The binder in this run, a nanobody, covered a mostly helical surface of a bacterial DUF86 domain-containing protein. Two helical stretches and the loops just beyond them formed the site, mixing greasy side chains with charged ones, many of them acidic.

The target sequence: MLPEDKDAGFLWDIREASLDIIEFTSGRTFNEFESNKMVRFAVERQILVIGEAAKGISSALKVKTPGIPWGAIIAQRNILAHEYGEILVERVWRVAKDNIPELLKQIEPFIPDMPE

The starting nanobody: QVQLQESGGGLVMTGGSLRLSCAVSGRISSRLIVAWFRQAPGKEREFVSGMLWYVTITYSADSVKDRFTISRDKTKNTVYLQMNSLKPEDTAVYYCAATEKGYRIRRLSEEKYTYWGQGTQVTVSS

Folding the sequences together gives this model.
Amino acid sequence: MLPEDKDAGFLWDIREASLDIIEFTSGRTFNEFESNKMVRFAVERQILVIGEAAKGISSALKVKTPGIPWGAIIAQRNILAHEYGEILVERVWRVAKDNIPELLKQIEPFIPDMPE
Amino acid sequence: QVQLQESGGGLVMTGGSLRLSCAVSGRISSRLIVAWFRQAPGKEREFVSGMLWYVTITYSADSVKDRFTISRDKTKNTVYLQMNSLKPEDTAVYYCAATEKGYRIRRLSEEKYTYWGQGTQVTVSS
Repeated sequence: MLPEDKDAGFLWDIREASLDIIEFTSGRTFNEFESNKMVRFAVERQILVIGEAAKGISSALKVKTPGIPWGAIIAQRNILAHEYGEILVERVWRVAKDNIPELLKQIEPFIPDMPE
Repeated sequence: QVQLQESGGGLVMTGGSLRLSCAVSGRISSRLIVAWFRQAPGKEREFVSGMLWYVTITYSADSVKDRFTISRDKTKNTVYLQMNSLKPEDTAVYYCAATEKGYRIRRLSEEKYTYWGQGTQVTVSS
């Protein structure tokens, strides 16, 4: 099995986690997000999922997709390891509202069709 | 549960423009895809343009991609189809349709769409 044979699964993981983050944060203000620990933890979990899946993307796909900032996508999860309290909440919110919709746009052309 | 209502159809001269609206009500999932279909008299219903609701990812049929633009007003829960440079062959009933199944945005066959509006007539005269 070639490394790129697993790329489809990783791309689907990124897509699903991105859509979950959008679902969890849609219709909410920052203040509502800040006050809802369950939503914050759910978003943080999905950011971790995205970063881990992006690490698994093959070098072959990364070479074919120079417009996708894979390093930055992987690094997004690093905010969870190094940030505390109020700063973390603001950073997670910005990732969810600004970066995640853009990531979804960037990967959509490369996601294989679902099996019938 | 999603409900769709089209508006904005009418009579327009060749070369003119028209904007269709599709009001979306009910529970809106991050996986919601909204699309426009059209059916000319005596022809099968065909895909025109579609988009993912929460993220501006769009796909349009080749025959219209340079002339029609799909968009969304996030404050009004409304999807628009801006139709420019209209031709007589664009004459059809235009339908708004939606699915929550989480498909990739692309041309999807009409049976993939769960929710349908009633249609709005567009007539392009010479």

Every structure and every effect on binding described here was computed, and none was measured. Residues are numbered sequentially along each chain, without an antibody numbering scheme.

At the start, the binder's CDR1 loop lay against target residues from Glu16 to Glu23. CDR2 reached the target's Ile22, Pro101 and Leu104, while CDR3 met its Arg15, Glu108 and Asp113. Each step modified the incumbent, meaning the best design so far, and was judged against it.

The first step changed Ser29 to Thr in CDR1, where the serine only grazed the target's Glu23. Predicted binding was essentially unchanged, so the starting design remained the incumbent. Threonine brushed Glu23 just as lightly, its extra methyl group apparently finding little to do.

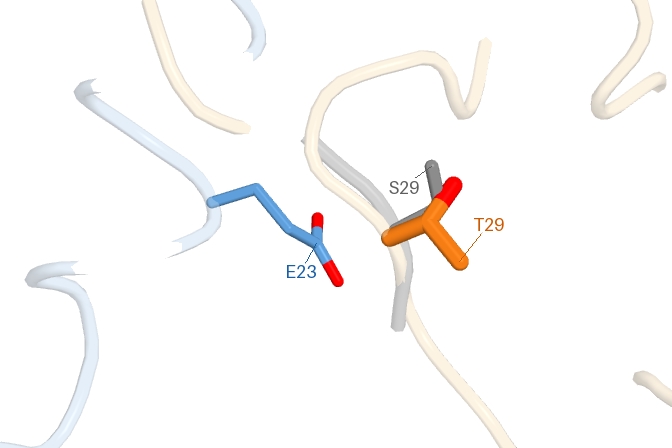
Ser29 to Thr beside the target's Glu23, with the old side chain in gray, the new one in orange and target residues in blue. Throughout, dashed lines are the polar contacts of just the one model drawn; the discussion ignores those that don't recur across predictions.

Next came Val55 to Gln in CDR2, together with Gly102 to Trp in CDR3. The valine rested on the target's Pro101 and Leu104, and the glycine's backbone hydrogen-bonded to target Arg15. The pair weakened predicted binding and was dropped. No reliable bound structure emerged. A polar amide may suit that greasy patch poorly, or tryptophan may have crowded the loop, but the two effects could not be separated.

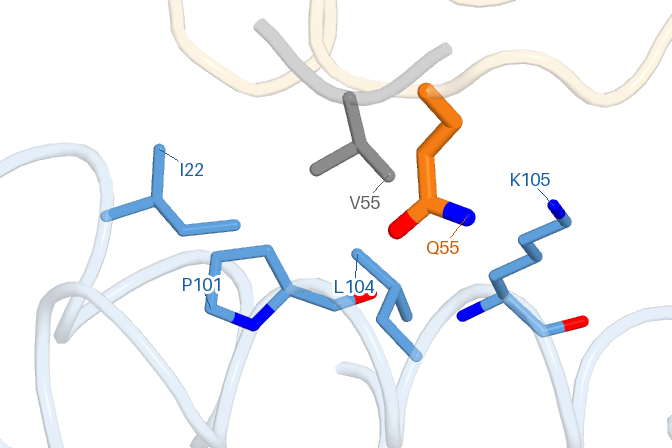
Val55 to Gln, with the target's Ile22, Pro101, Leu104 and Lys105.

Val55 to Phe was then paired with Ser29 to Ala, again altering the contact with target Pro101 and Leu104 and the faint one with Glu23. Predicted binding was weaker, and the incumbent stayed. The complex was too uncertain to read. Since position 29 hardly touched the target, the bulky ring was the likelier culprit, though it was never tested alone.

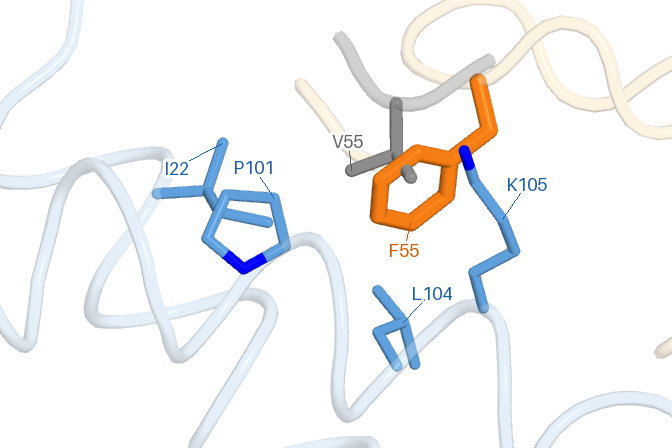
Val55 to Phe among target residues Ile22, Pro101, Leu104 and Lys105.

The following step combined Tyr54 to Met in CDR2 with Arg107 to Ser in CDR3. The tyrosine lay against the target's Ile22 and Ser26, while the arginine had no lasting contact. This design had stronger predicted binding and became the incumbent. Methionine kept only the Ile22 contact, and Ser107 stayed clear of the target. Elsewhere, binder Lys112 gained a salt bridge to target Glu116, and binder Ile105 eased away from target Glu108. A flexible, nonpolar methionine may fit Ile22 more comfortably than a ring, but either change could have been responsible.

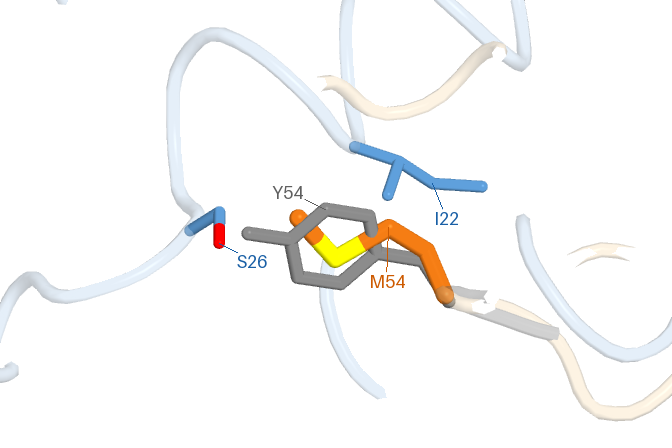
Tyr54 to Met, next to the target's Ile22 and Ser26.

Arg104 to Leu altered a busy CDR3 residue. The arginine leaned on the target's Trp12 and Ile111, hydrogen-bonded to the backbone of Glu108 and Ile111, and formed salt bridges with Glu108 and Asp113. Predicted binding became far weaker, and the change was rejected. The variant could not be placed with confidence. Leucine can make none of those polar bonds, and in this version of the loop, it seems, nothing made up for them.

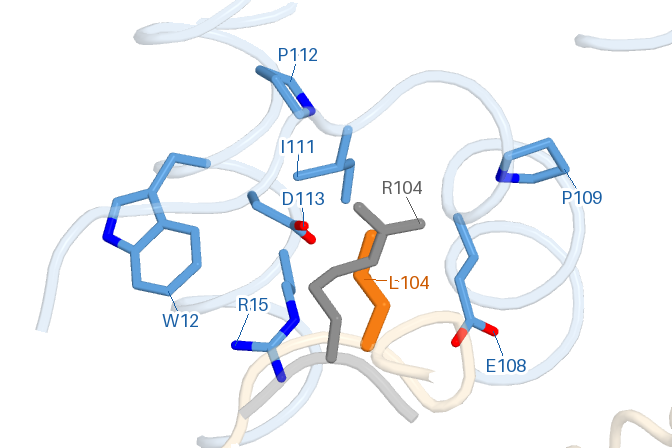
Arg104 to Leu, with target residues including Trp12, Glu108, Ile111 and Asp113.

Back in CDR1, a step tried Ser30 to Ala. The serine nestled against the target's Leu19, Ile22 and Glu23, hydrogen-bonding to Glu23 and the Leu19 backbone. Predicted binding hardly moved, and serine was retained. Alanine still touched Ile22 and Glu23 and kept the bond from its own backbone to Glu23. Farther off, binder Arg106 gained a hydrogen bond to the backbone of target Ile111, and the Lys112 salt bridge disappeared. The serine's hydroxyl appeared dispensable.

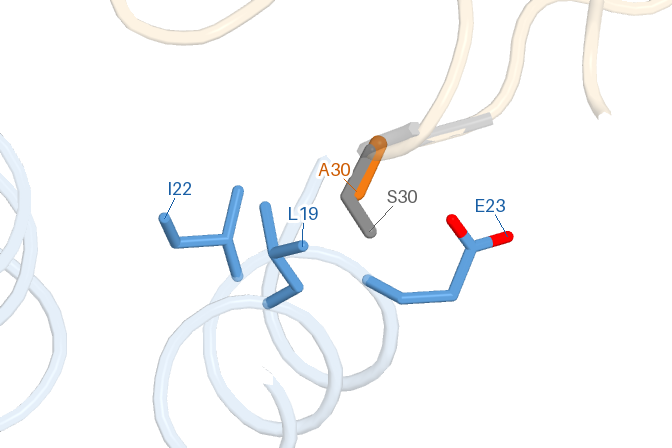
Ser30 to Ala against the target's Leu19, Ile22 and Glu23.

Ser30 to Tyr put an aromatic ring in the same spot by target Leu19, Ile22 and Glu23. The result was much weaker predicted binding, so the incumbent held. There was no trustworthy complex to inspect, but the contrast with alanine suggested that size mattered: this residue sat too close to the helix to accommodate a ring.

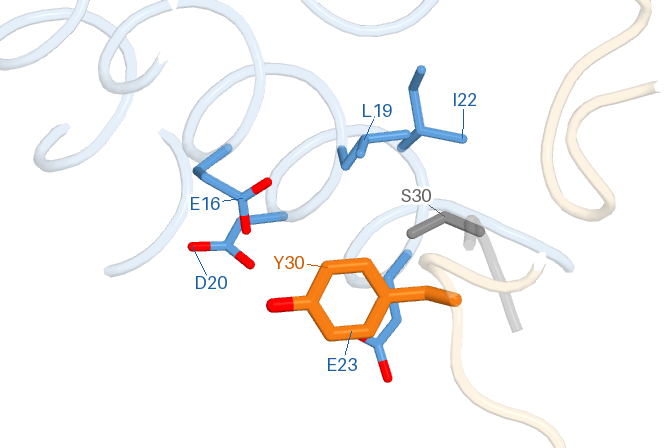
Ser30 to Tyr, with target residues Glu16, Leu19, Asp20, Ile22 and Glu23.

In CDR2, Ile57 to Asp replaced a side chain that lay across the target's Leu104, Lys105 and Glu108. Predicted binding weakened sharply, and isoleucine stayed. The binding arrangement was left unresolved. Although aspartate might in principle pair with the lysine, it probably gave up nonpolar packing while bringing a negative charge close to Glu108.

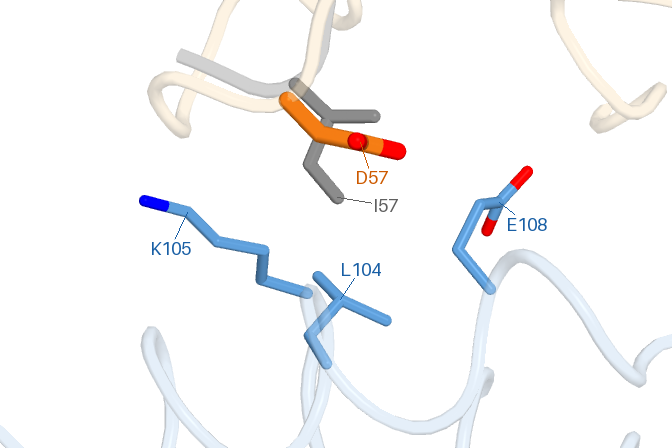
Ile57 to Asp beside the target's Leu104, Lys105 and Glu108.

Another step joined Ser30 to Leu with Tyr103 to Asn. The serine sat against target Leu19, Ile22 and Glu23, and the CDR3 tyrosine bonded to target Arg15 through its backbone. Together they made predicted binding far weaker and were discarded. No dependable structure resulted. Crowding at position 30 would agree with the earlier tyrosine there, though Asn103 may also have contributed.

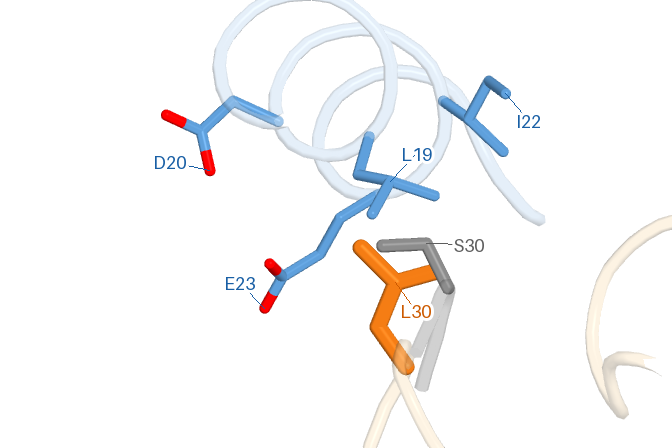
Ser30 to Leu, near the target's Leu19, Asp20, Ile22 and Glu23.

Ser29 to Asn revisited the residue that skimmed target Glu23. Predicted binding stayed about level, leaving the incumbent in place. Asparagine made the same glancing contact, while neighbouring Ser30 stopped packing against target Leu19. Position 29 seemed too peripheral for such modest substitutions to matter.

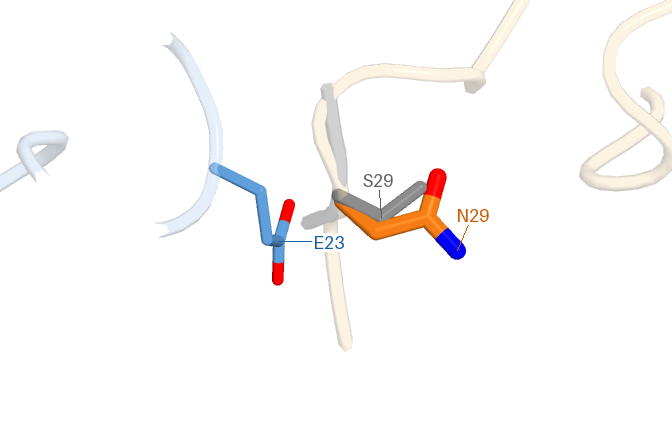
Ser29 to Asn alongside the target's Glu23.

Ser29 to Thr then returned, accompanied by Leu52 to Phe in CDR2. The serine was just within reach of target Glu23, and the leucine of target Leu19 and Leu104. This combination gave weaker predicted binding and was set aside. Threonine behaved as before, and phenylalanine only brushed the target's Arg15, Leu19 and Glu108. Nearby contacts shifted: binder Val55 traded target Lys105 for Ile22, and binder Arg104 lost its bonds to Glu108, although Ile105 gained a backbone bond there. Because Thr29 had been neutral earlier, the ring probably did the damage by displacing its neighbours.

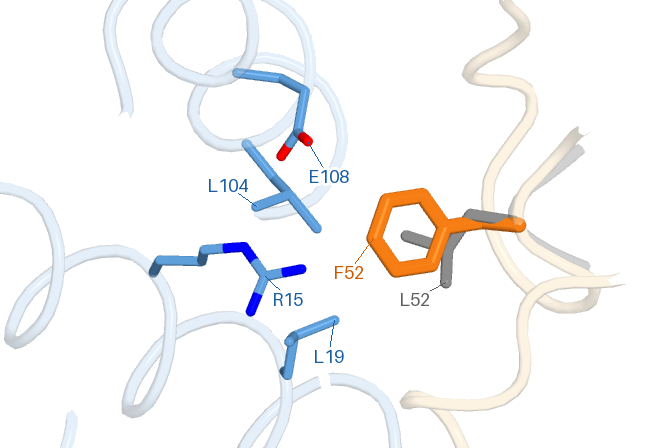
Leu52 to Phe, with the target's Arg15, Leu19, Leu104 and Glu108.

Arg31 to Gln removed a positive charge from CDR1. The arginine formed salt bridges with the target's Glu16 and Asp20, bonded to the Glu16 backbone and rested on Leu19. Predicted binding was much weaker without it, so the arginine stayed. The variant found no convincing placement. Shorter and uncharged, glutamine presumably could not engage the acids as arginine had.

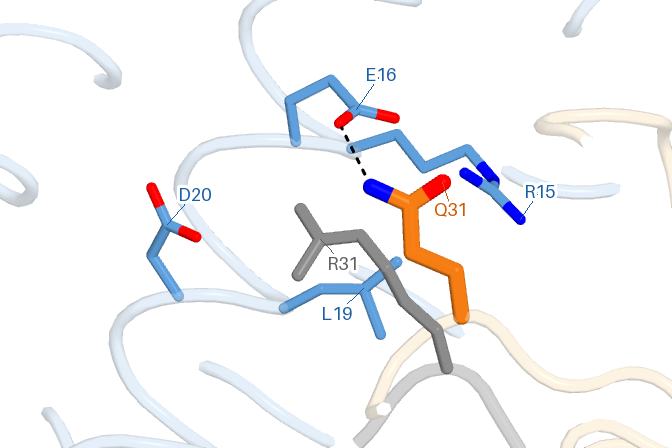
Arg31 to Gln facing the target's Arg15, Glu16, Leu19 and Asp20.

Ile105 to Val trimmed a carbon from a CDR3 residue that by now only grazed target Glu108. Predicted binding grew stronger, and this design took over as the incumbent. Valine touched Glu108 just as faintly, so the contacts did not explain the gain.

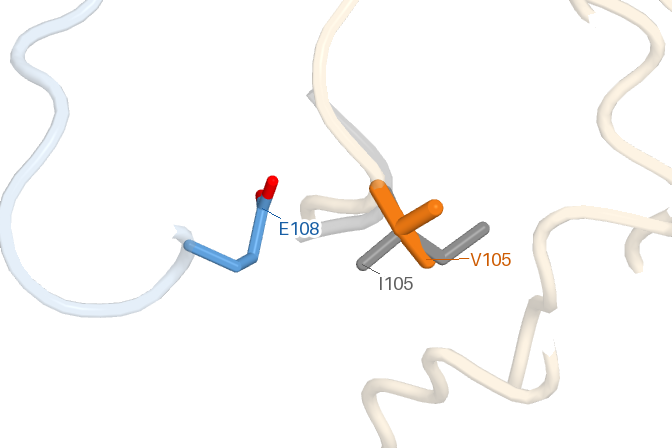
Ile105 to Val near the target's Glu108.

On that background, Arg104 to Leu was tried with Glu110 to Ala, also in CDR3. The arginine still held the target's Trp12, Glu108, Ile111 and Asp113, whereas the glutamate had no persistent contact. This time predicted binding was stronger, and both changes entered the incumbent. Leucine settled against target Trp12, Arg15 and Ile111, and Ala110 remained out of contact.

The same leucine had fared badly before, so context evidently mattered. Removing the binder's Glu110 offset the lost positive charge, which may have helped against this acidic surface. Val105 was also new since that attempt, however, and Ala110 was never tested alone.

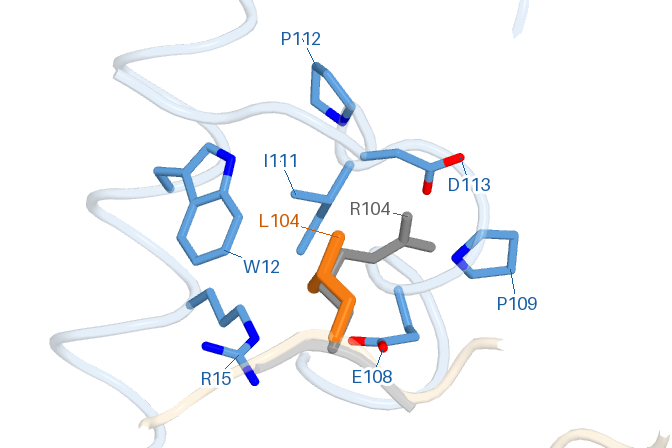
Arg104 to Leu amid target residues including Trp12, Arg15, Glu108, Ile111 and Asp113.

Thr56 to Asp in CDR2 then came with Gly102 to Pro. The threonine lightly touched target Lys105, and the glycine made its backbone bond to target Arg15. Weaker predicted binding kept the pair out of the incumbent. Aspartate made only faint contact with the lysine, and proline lost the bond, merely skimming the target's Trp12, Arg15 and Glu16. Binder Arg31 gained a salt bridge to target Glu23, but Ser30 loosened from Ile22 and Glu23, and Val55 left Pro101.

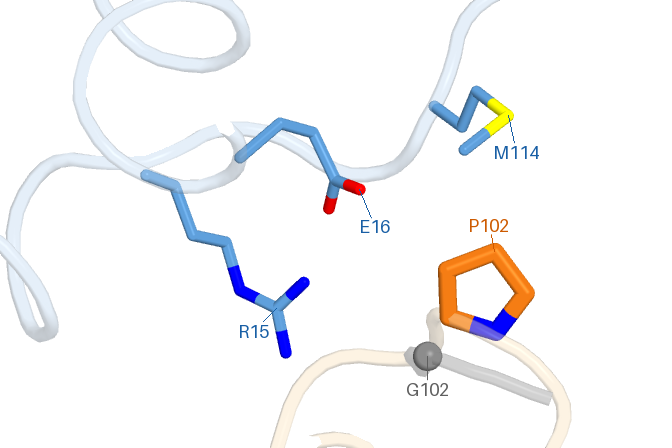
Gly102 to Pro, with the target's Arg15, Glu16 and Met114.

Gly102 to Pro was also tested alone, replacing the same backbone link to target Arg15. Predicted binding was again weaker, and glycine stayed. As before, the bond gave way to slight contacts with target Trp12, Arg15 and Glu16. Proline restricts the backbone and lacks an amide hydrogen, either of which could have disrupted the bond.

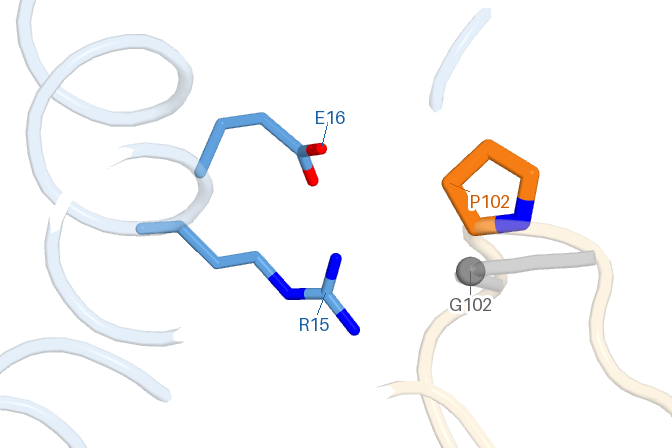
Gly102 to Pro beside the target's Arg15 and Glu16.

The best design overall carried Tyr54 to Met, Arg104 to Leu, Ile105 to Val, Arg107 to Ser and Glu110 to Ala. Its predicted binding was far stronger than the starting design's, with moderate confidence in the modelled interface.

The final sequence: QVQLQESGGGLVMTGGSLRLSCAVSGRISSRLIVAWFRQAPGKEREFVSGMLWMVTITYSADSVKDRFTISRDKTKNTVYLQMNSLKPEDTAVYYCAATEKGYLVRSLSAEKYTYWGQGTQVTVSS

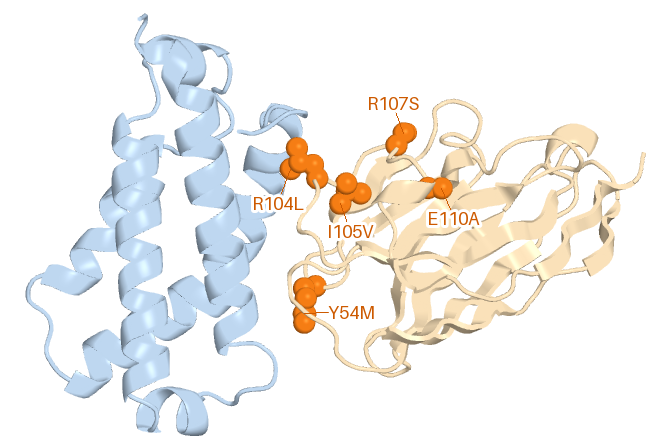
The whole final complex, with the target in pale blue, the binder in pale orange and the side chains that differ from the start as orange spheres.

Against this target, the predictions favored a small residue at binder position 30, tucked against the target's Ile22 and Glu23, and an arginine at 31 to meet Glu16 and Asp20. In CDR2, the favored design used nonpolar, nonaromatic side chains: Met54 on target Ile22, with Val55 and Ile57 around target Leu104.

In CDR3, it held target Arg15 through the backbone of Gly102 and Tyr103, and target Glu108 through the backbone of Val105. Binder Arg106 supplied the salt bridges to target Glu108 and Asp113. That left the binder's Leu104 to cover target Trp12 and Ile111, an arrangement favored only in the design that also had Val105 and Ala110.

The predictions argued against bulk at binder position 30, loss of the charge at 31, an acid at 57, proline at 102 and, less certainly, phenylalanine at 52 or 55.